Q: The target is an NADPH-dependent FMN reductase from Sporolactobacillus: MNKVVILSGSPAPGSRTEKVLQFMGDKLQEHGVSVKIISVREVSPETLFHADFQAREIHRIADFLAGADGCIVASPVYNVSLTGVLKALLDVLPRDIFSGMPVLPMMTGGTEKHFMALDYALKPVLAFMKGDILRGIYVMDKQISRTGNPPIKDEETLRRMDGQLAELLGRMKLKESTLCGDAEVKG
The starting design is a 63-residue minibinder: MSDAEREIRERIRALIRFLKQLVAALREMLRTEDLEPETRRDIEYEITASEAIIRAAERRLRQ

Computed backbone of the complex, before any changes:
């Protein structure tokens, strides 16, 4: 069974970002994908910098990521950037944690202009960490209902989201097919 | 100090600079903009979390 890890960079519980991520996870589960959502809120500041090689929380997160077939990494846009808590977490993870993995970036923000943070802030960090980075998804805050189900009703936004999820699944299946047919696997 | 530890410390210092700039920008936004209550609360969560990370990172550098 294919496994996707969703890394939520939102520090605020019940945020618009988290509602979108749950919705994306539900869509993936409808396609038979095992989904694990990990939030930056699960990592205490105390563990980020003390005994890095012995920090169980960081090792646990790294193990989930390393075992995934694909990853979604998401953040609200603050100051044309990803959240500080997500940046801090990514900085302590192994530099090649996303190697050989399709990674779907997603950001939420208050204006159409903020979609630039996807390309200029989030994607470069994920590419530096060796991810196979998809085009990504930007969703405007006004299109997200924190209490609604589904949280997004805009058809163009849903179409773009579905297209990116389908591409994520496709890249995961292509990788799986290659492993099945190859006798030589490089780590 | 090893080369690996020197690099880790350099990355921690860069992170602290990034977080301080972010927090300053967010505090200015809270002062100057008429924000919806939900947006204000979300920004306050980010500031609080970022400041806690700065303190932990600064403690790490003192070791």
């Amino acid at each position: 069974m294919n496994k996707v890890v969703i890394l939520s960079g939102s520090p605020a519980p019940g945020s618009r970002t988290e509602k979108v991520l749950q919705f994306m996870g539900d869509k993936l589960q409808e396609h038979g994908v095992s989904v694990k959502i990990i939030s930056v809120r699960e990592v205490s500041p105390e563990t980020l910098f003390h005994a890095d090689f012995q920090a169980r929380e960081i090792h646990r997160i790294a193990d989930f990521l390393a075992g995934a077939d694909g990853c979604i990494v998401a953040s609200p846009v603050y100051n044309v950037s990803l959240t500080g808590v997500l940046k801090a977490l990514l900085d302590v993870l192994p530099r090649d944690i996303f190697s050989g993995m399709p990674v779907l970036p997603m950001m939420t923000g208050g204006t159409e202009k903020h979609f630039m943070a996807l390309d200029y802030a989030l994607k470069p960090v994920l590419a530096f960490m060796k991810g196979d980075i998809l085009r990504g998804i930007y969703v405007m805050d006004k299109q997200i209902s924190r209490t609604g189900n589904p949280p997004i009703k805009d058809e163009e936004t849903l179409r773009r989201m579905d297209g990116q999820l389908a591409e994520l699944l496709g890249r995961m299946k292509l990788k799986e097919s290659t492993l099945c047919g190859d006798a030589e696997v490089k780590g | 100090m090893s080369d690996a530890e020197r690099e880790i410390r350099e990355r921690i210092r860069a992170l602290i600079r990034f977080l301080k700039q972010l927090v300053a920008a967010l505090r200015e936004m809270l002062r100057t903009e008429d924000l919806e209550p939900e947006t204000r609360r979300d920004i306050e969560y980010e500031i609080t979390a970022s400041e806690a990370i700065i303190r932990a990172a600064e403690r790490r550098l003192r070791q």
How does it sit?

A: All structures and binding effects here are predictions, with no binder made or tested. Two binder helices lie against the target. The first runs past target Phe49, Lys87 and Tyr78, while the second rests Ile53 among target Pro45, Leu48, Phe49, Val85 and Ala88. Binder Glu7, Glu36, Glu38 and Asp42 form salt bridges with target arginines. This design is the initial reference, and each variant is built on and compared with the best design so far.

Q: What does Glu7Lys + Asp42His do?

A: Predicted affinity is much lower, and the binder cannot be placed reliably. Glu7 pairs with target Arg95 and Asp42 with target Arg146, so removing both negative charges may be the cause.

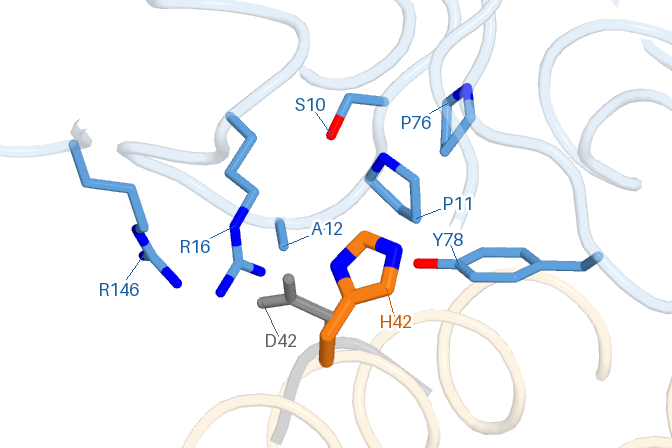
Asp42His near target Ala12 and Arg146, overlaid on the reference pose, with old side chains gray, new ones orange and target residues blue. In every panel, a dashed line is a polar contact in that particular model; only those that persist from model to model count as bonds in the text.

Q: And Ile43Met + Tyr45Ala?

A: This is expected to reduce affinity greatly, and the binding position becomes uncertain. Ile43 only grazes target Tyr78, whereas Tyr45 covers target Ala12 and Pro13. Alanine may be too small to cover that loop.

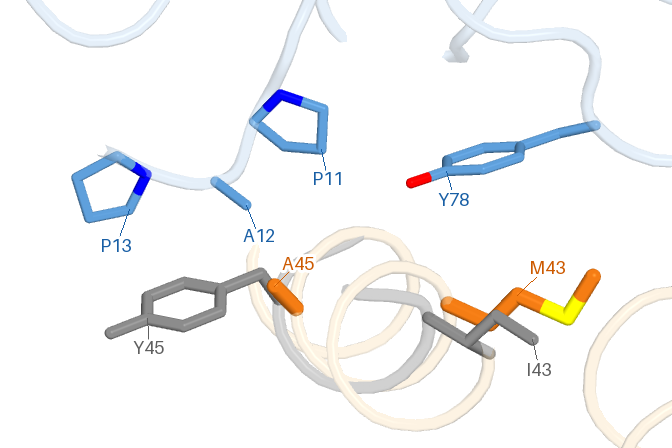
Tyr45Ala and Ile43Met with target Pro11, Ala12, Pro13 and Tyr78.

Q: What about Glu7Phe + Glu36Gln + Gln63Arg?

A: Predicted affinity is far lower, with no dependable placement. Neutral side chains cannot replace the salt bridges from Glu7 to target Arg95 and from Glu36 to target Arg16, which may explain it. Gln63 has no lasting contact to lose.

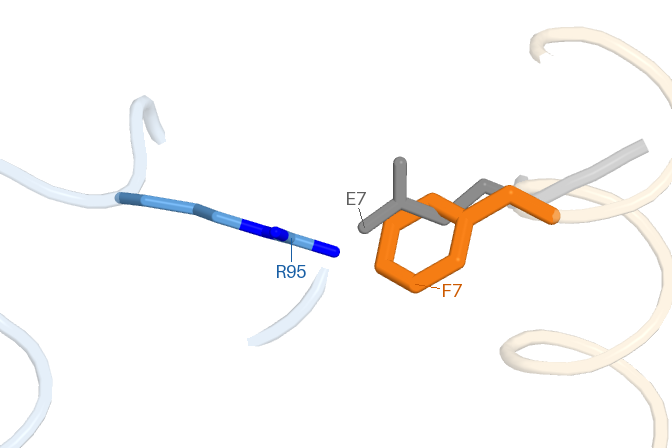
Glu7Phe beside target Arg95, overlaid on the reference pose.

Q: How does Asp42Gly + Ile43Met fare?

A: Predicted affinity is much higher, and this becomes the reference. Position 42 trades its contacts with target Ala12 and Arg146 for a backbone hydrogen bond to target Tyr78, which Met43 now lies against. Binder Ile8 and Ile12 also reach target Phe53. Glycine may let the second helix settle closer, though neither substitution is isolated.

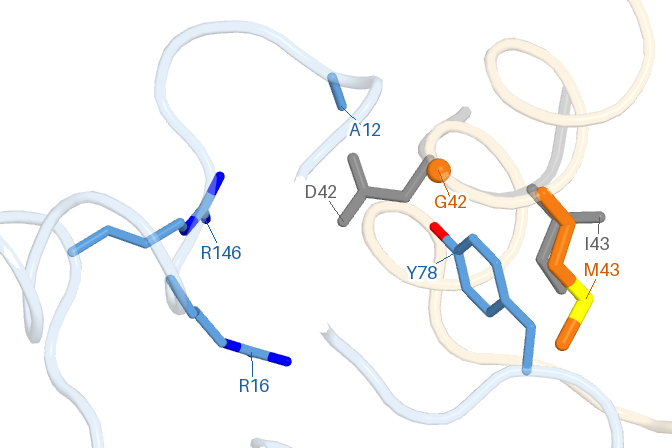
Asp42Gly and Ile43Met with target Ala12, Arg16, Tyr78 and Arg146.

Q: What comes of Ile8Ala + Gly42Asp + Met43Leu?

A: They are expected to reduce affinity. Asp42 regains the salt bridge to target Arg146 but loses the hydrogen bond to target Tyr78, which Leu43 still touches. Ala8 gives up target Asp52 and Phe53. The restored charge pair apparently cannot offset these losses.

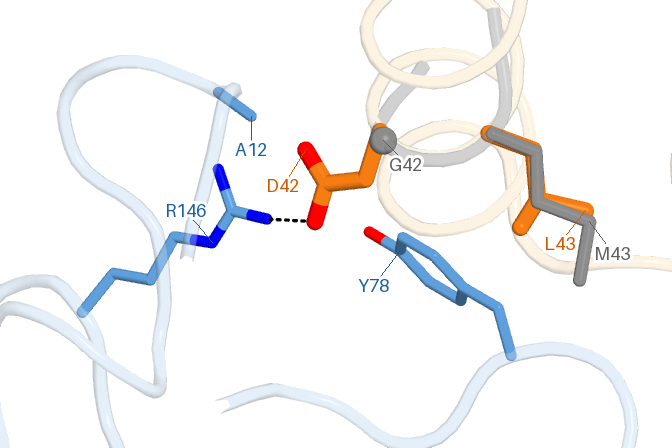
Gly42Asp and Met43Leu with target Ala12, Tyr78 and Arg146.

Q: And Glu36Gln + Gly42Ser?

A: Predicted affinity is much lower, and the arrangement is unresolved. Glutamine removes the charge facing target Arg16, while serine adds a side chain where the backbone meets target Tyr78. Either could be responsible.

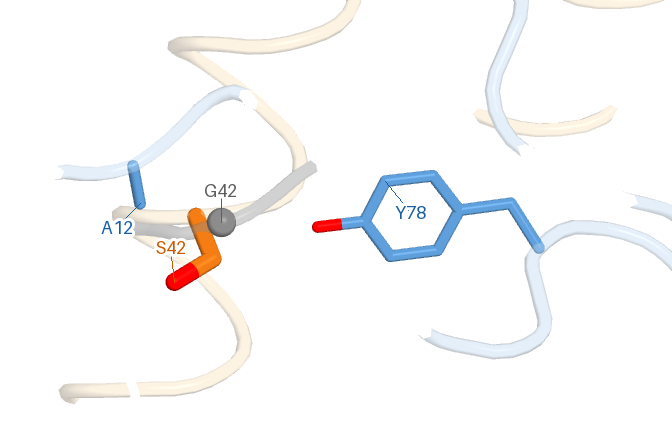
Gly42Ser near target Ala12 and Tyr78, overlaid on the reference pose.

Q: What does Leu26Phe + Ala49Pro do?

A: It is expected to reduce affinity sharply, leaving no trustworthy model of the complex. Phenylalanine adds bulk against target Tyr78. Ala49 only brushes target Val85, but proline lacks the backbone NH a helix needs and may distort the second helix.

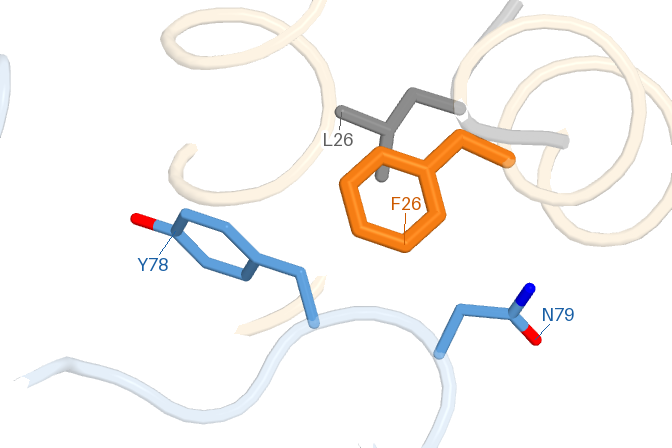
Leu26Phe with target Tyr78 and Asn79.

Q: What about Glu36Asp + Gly42Asp?

A: Predicted affinity is lower. Asp36 keeps the salt bridge to target Arg16, and binder Thr39 gains a hydrogen bond to that arginine. Asp42 touches target Ala12 and retains the backbone bond to target Tyr78. These contacts do not explain the decline, though both variants restoring Asp42 trail the reference.

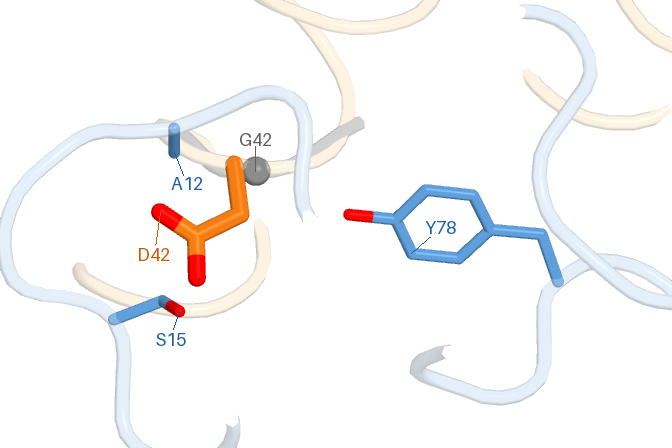
Gly42Asp with target Ala12, Ser15 and Tyr78.

Q: How does Leu22Met + Tyr45His + Ile53Met fare?

A: Its predicted affinity is far lower. Met22 adds target Asn79, and Met53 touches the same hydrophobic cluster as isoleucine. His45 loses target Pro13, and binder Ile12 loses target Phe53. Such modest changes hardly account for the drop, though flexible methionines may cost more to hold in place.

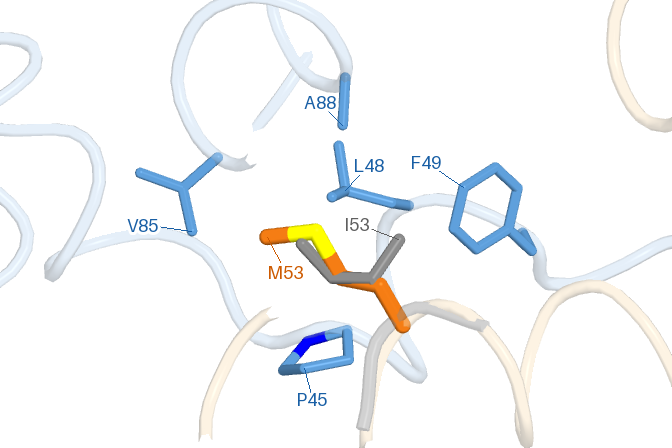
Ile53Met among target Pro45, Leu48, Phe49, Val85 and Ala88.

Q: And Leu22Pro + Leu26Met + Ala56Glu?

A: Together they are expected to reduce affinity greatly. Pro22 leaves target Tyr78 and may bend the first helix, although Met26 still touches that ring. Glu56 brings a negative charge against target Glu46 and Phe49, a plausible mismatch. The salt bridge from binder Glu7 to target Arg95 also disappears.

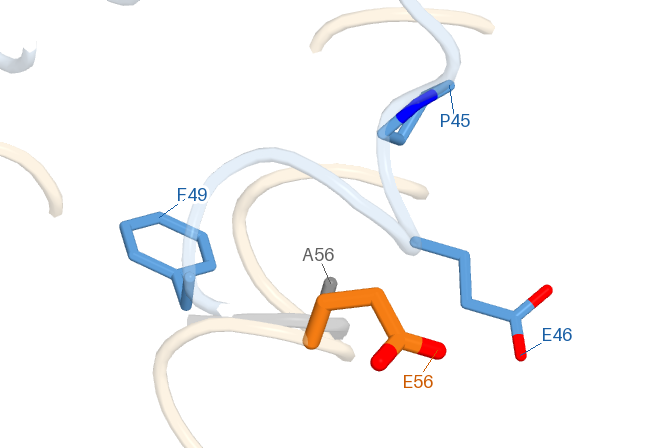
Ala56Glu with target Pro45, Glu46 and Phe49.

Q: What comes of Arg11Asn + Glu36Asp?

A: Predicted affinity is higher, making this the reference. Asn11 gives up a hydrogen bond to the backbone of target Asp91, but also removes a positive charge beside target Arg95. Asp36 holds target Arg16, and binder Thr39 again bonds to it. Binder Phe18 gains target Ser81, while Ile8 and Ile12 lose target Phe53. Which substitution helps is unclear.

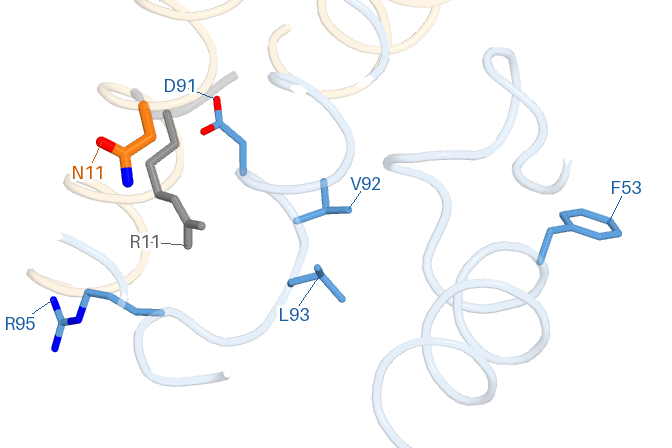
Arg11Asn with target Phe53, Asp91 and Arg95.

Q: What does Asn11Tyr + Glu46Ile do?

A: Predicted affinity is much lower, and where the binder sits is in doubt. Asn11 has no persistent contact, but binder Glu46 lies against target Pro11, Tyr78 and Thr83 and bonds to the backbone of target Gly84. An isoleucine side chain cannot hydrogen-bond, making it the likelier cause.

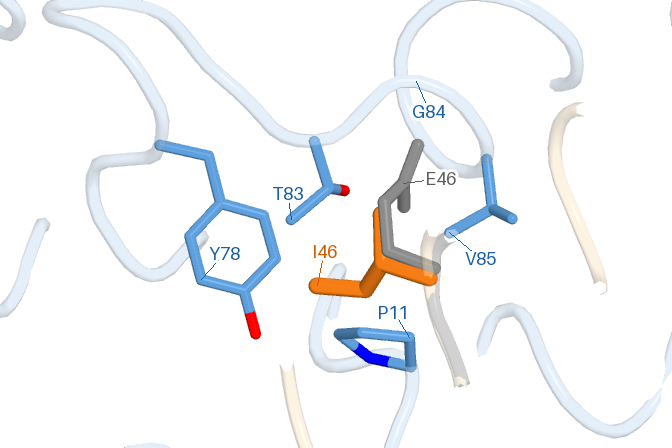
Glu46Ile near target Tyr78, Thr83 and Gly84, overlaid on the reference pose.

Q: And Met43Phe + Ser50Thr + Arg60Lys?

A: These are expected to reduce affinity greatly, and no reliable placement emerges. A rigid ring may fit poorly against target Tyr78, threonine adds a branch near target Gly84 and Val85, and lysine lacks arginine's flat end beside target Phe49. Their effects cannot be separated.

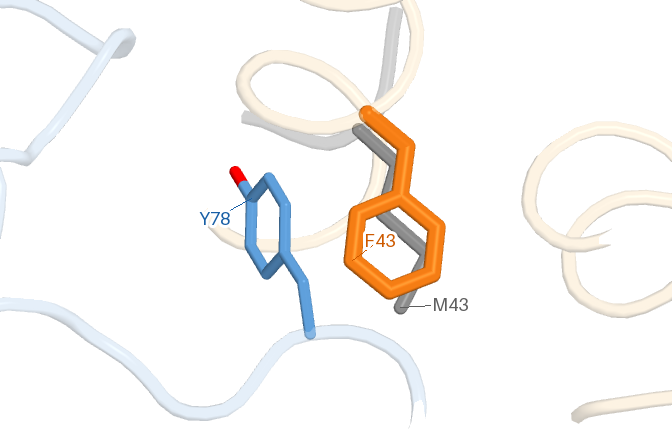
Met43Phe beside target Tyr78.

Q: What about Asn11Arg + Tyr45Ile + Ile47Val?

A: This variant is expected to enhance affinity and becomes the reference. Arg11 recovers the bond to target Asp91 and lies against target Phe53, despite its charge near target Arg95. Ile45 keeps target Pro11 and Ala12 but not Pro13, so neither an aromatic ring nor that last contact seems essential. Val47 stays off the interface. No single substitution can take the credit.

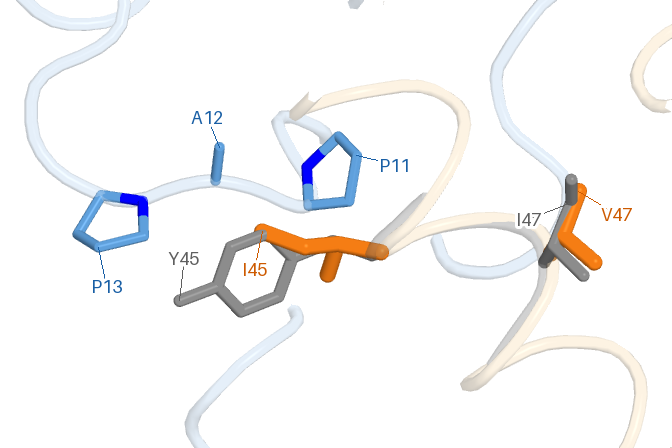
Tyr45Ile and Ile47Val with target Pro11, Ala12 and Pro13.

Q: How does Phe18Asn + Met43Gln + Arg59Glu fare?

A: Predicted affinity is far lower. Asn18 loses phenylalanine's contact with target Lys87, and Gln43 sets a polar group against target Tyr78. Reversing the charge at 59 breaks a salt bridge to target Glu46. All three could contribute.

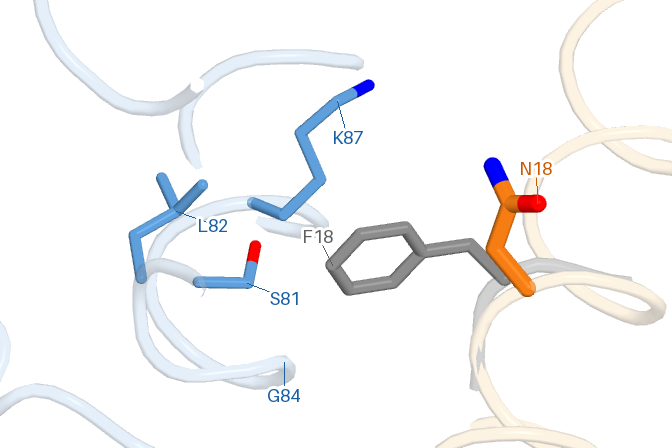
Phe18Asn with target Ser81, Leu82, Gly84 and Lys87.

Q: What does Ile12Leu + Glu38Gln do?

A: The pair is expected to reduce affinity sharply. Glu38 forms salt bridges with target Arg16 and Arg146, whereas Gln38 merely touches the first and hydrogen-bonds to the second. Leu12 keeps target Phe49 but loses Phe53. The missing charge is a likely contributor.

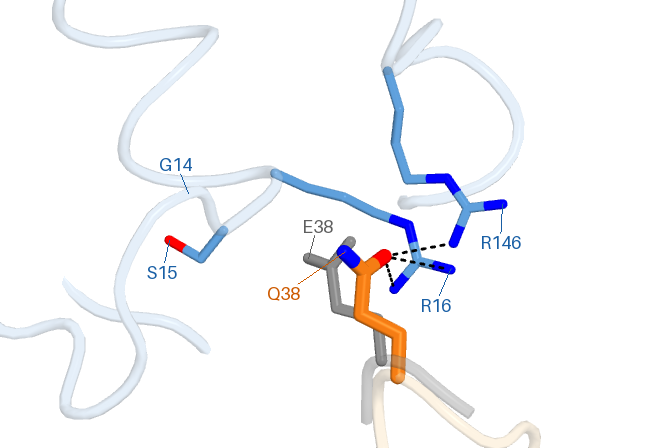
Glu38Gln with target Ser15, Arg16 and Arg146.

Q: And Leu26His + Thr39Asn?

A: Predicted affinity is lower. Asn39 keeps the hydrogen bond to target Arg16 and adds one to target Asp141. His26 still touches target Tyr78, but binder Leu22 and Gly42 lose their hold on it, and Ala25 leaves target Asn79. Loosening around the tyrosine seems to outweigh the new bond.

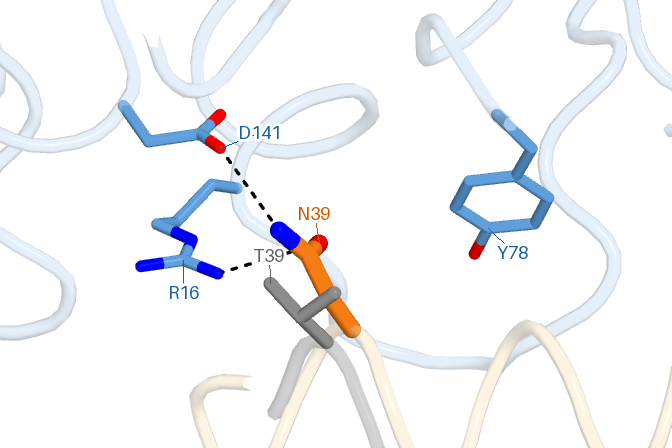
Thr39Asn with target Arg16, Tyr78 and Asp141.

Q: What comes of Ala25Gly + Ala49Gly + Ile53Phe?

A: Predicted affinity is much lower, with the binding position uncertain. The glycines remove methyl groups near target Asn79 and Val85 and may destabilize both helices. Phenylalanine may be too large for the cluster around target Leu48 and Phe49.

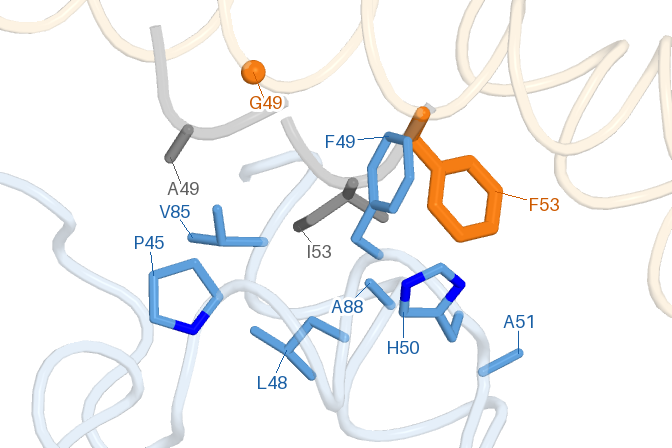
Ile53Phe and Ala49Gly with target Pro45, Leu48, Phe49, Val85 and Ala88.

Q: Which design is best overall?

A: The one carrying Glu36Asp + Asp42Gly + Ile43Met + Tyr45Ile + Ile47Val, with Arg11 restored. Its interface is confidently modelled, and its predicted affinity is much higher than the starting design's.
Its sequence is: MSDAEREIRERIRALIRFLKQLVAALREMLRTEDLDPETRRGMEIEVTASEAIIRAAERRLRQ

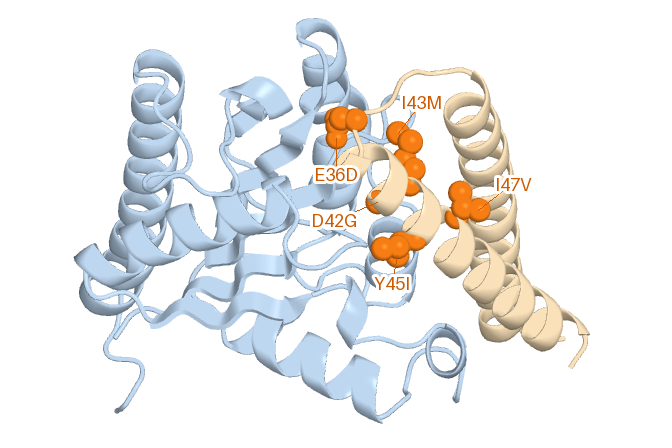
The final complex, with the target pale blue, the binder pale orange and side chains that differ from the start as orange spheres.

Q: What does this target want from a binder?

A: The predictions favor hydrophobic packing flanked by matched charges, though substitutions always come in groups, so individual preferences are inferred. Around target Tyr78, they favor binder Gly42, Met43, Leu22 and Leu26. Binder Ile8, Ile12, Leu15 and Ile53 cover the patch around target Phe49 and Phe53, Phe18 meets target Lys87, and a substantial nonpolar side chain at 45 covers target Pro11 and Ala12.

They also favor acidic residues at binder positions 7, 36 and 38, facing target Arg95, Arg16 and Arg146. Binder Glu46 supplies hydrogen bonds to the target backbone, and Arg59 and Arg60 pair with target Glu46 and Asp52.

They disfavor neutralizing or reversing those charges, restoring a side chain at 42, putting prolines within the helices, and replacing the leucine at 26, methionine at 43 or isoleucine at 53 with a ring.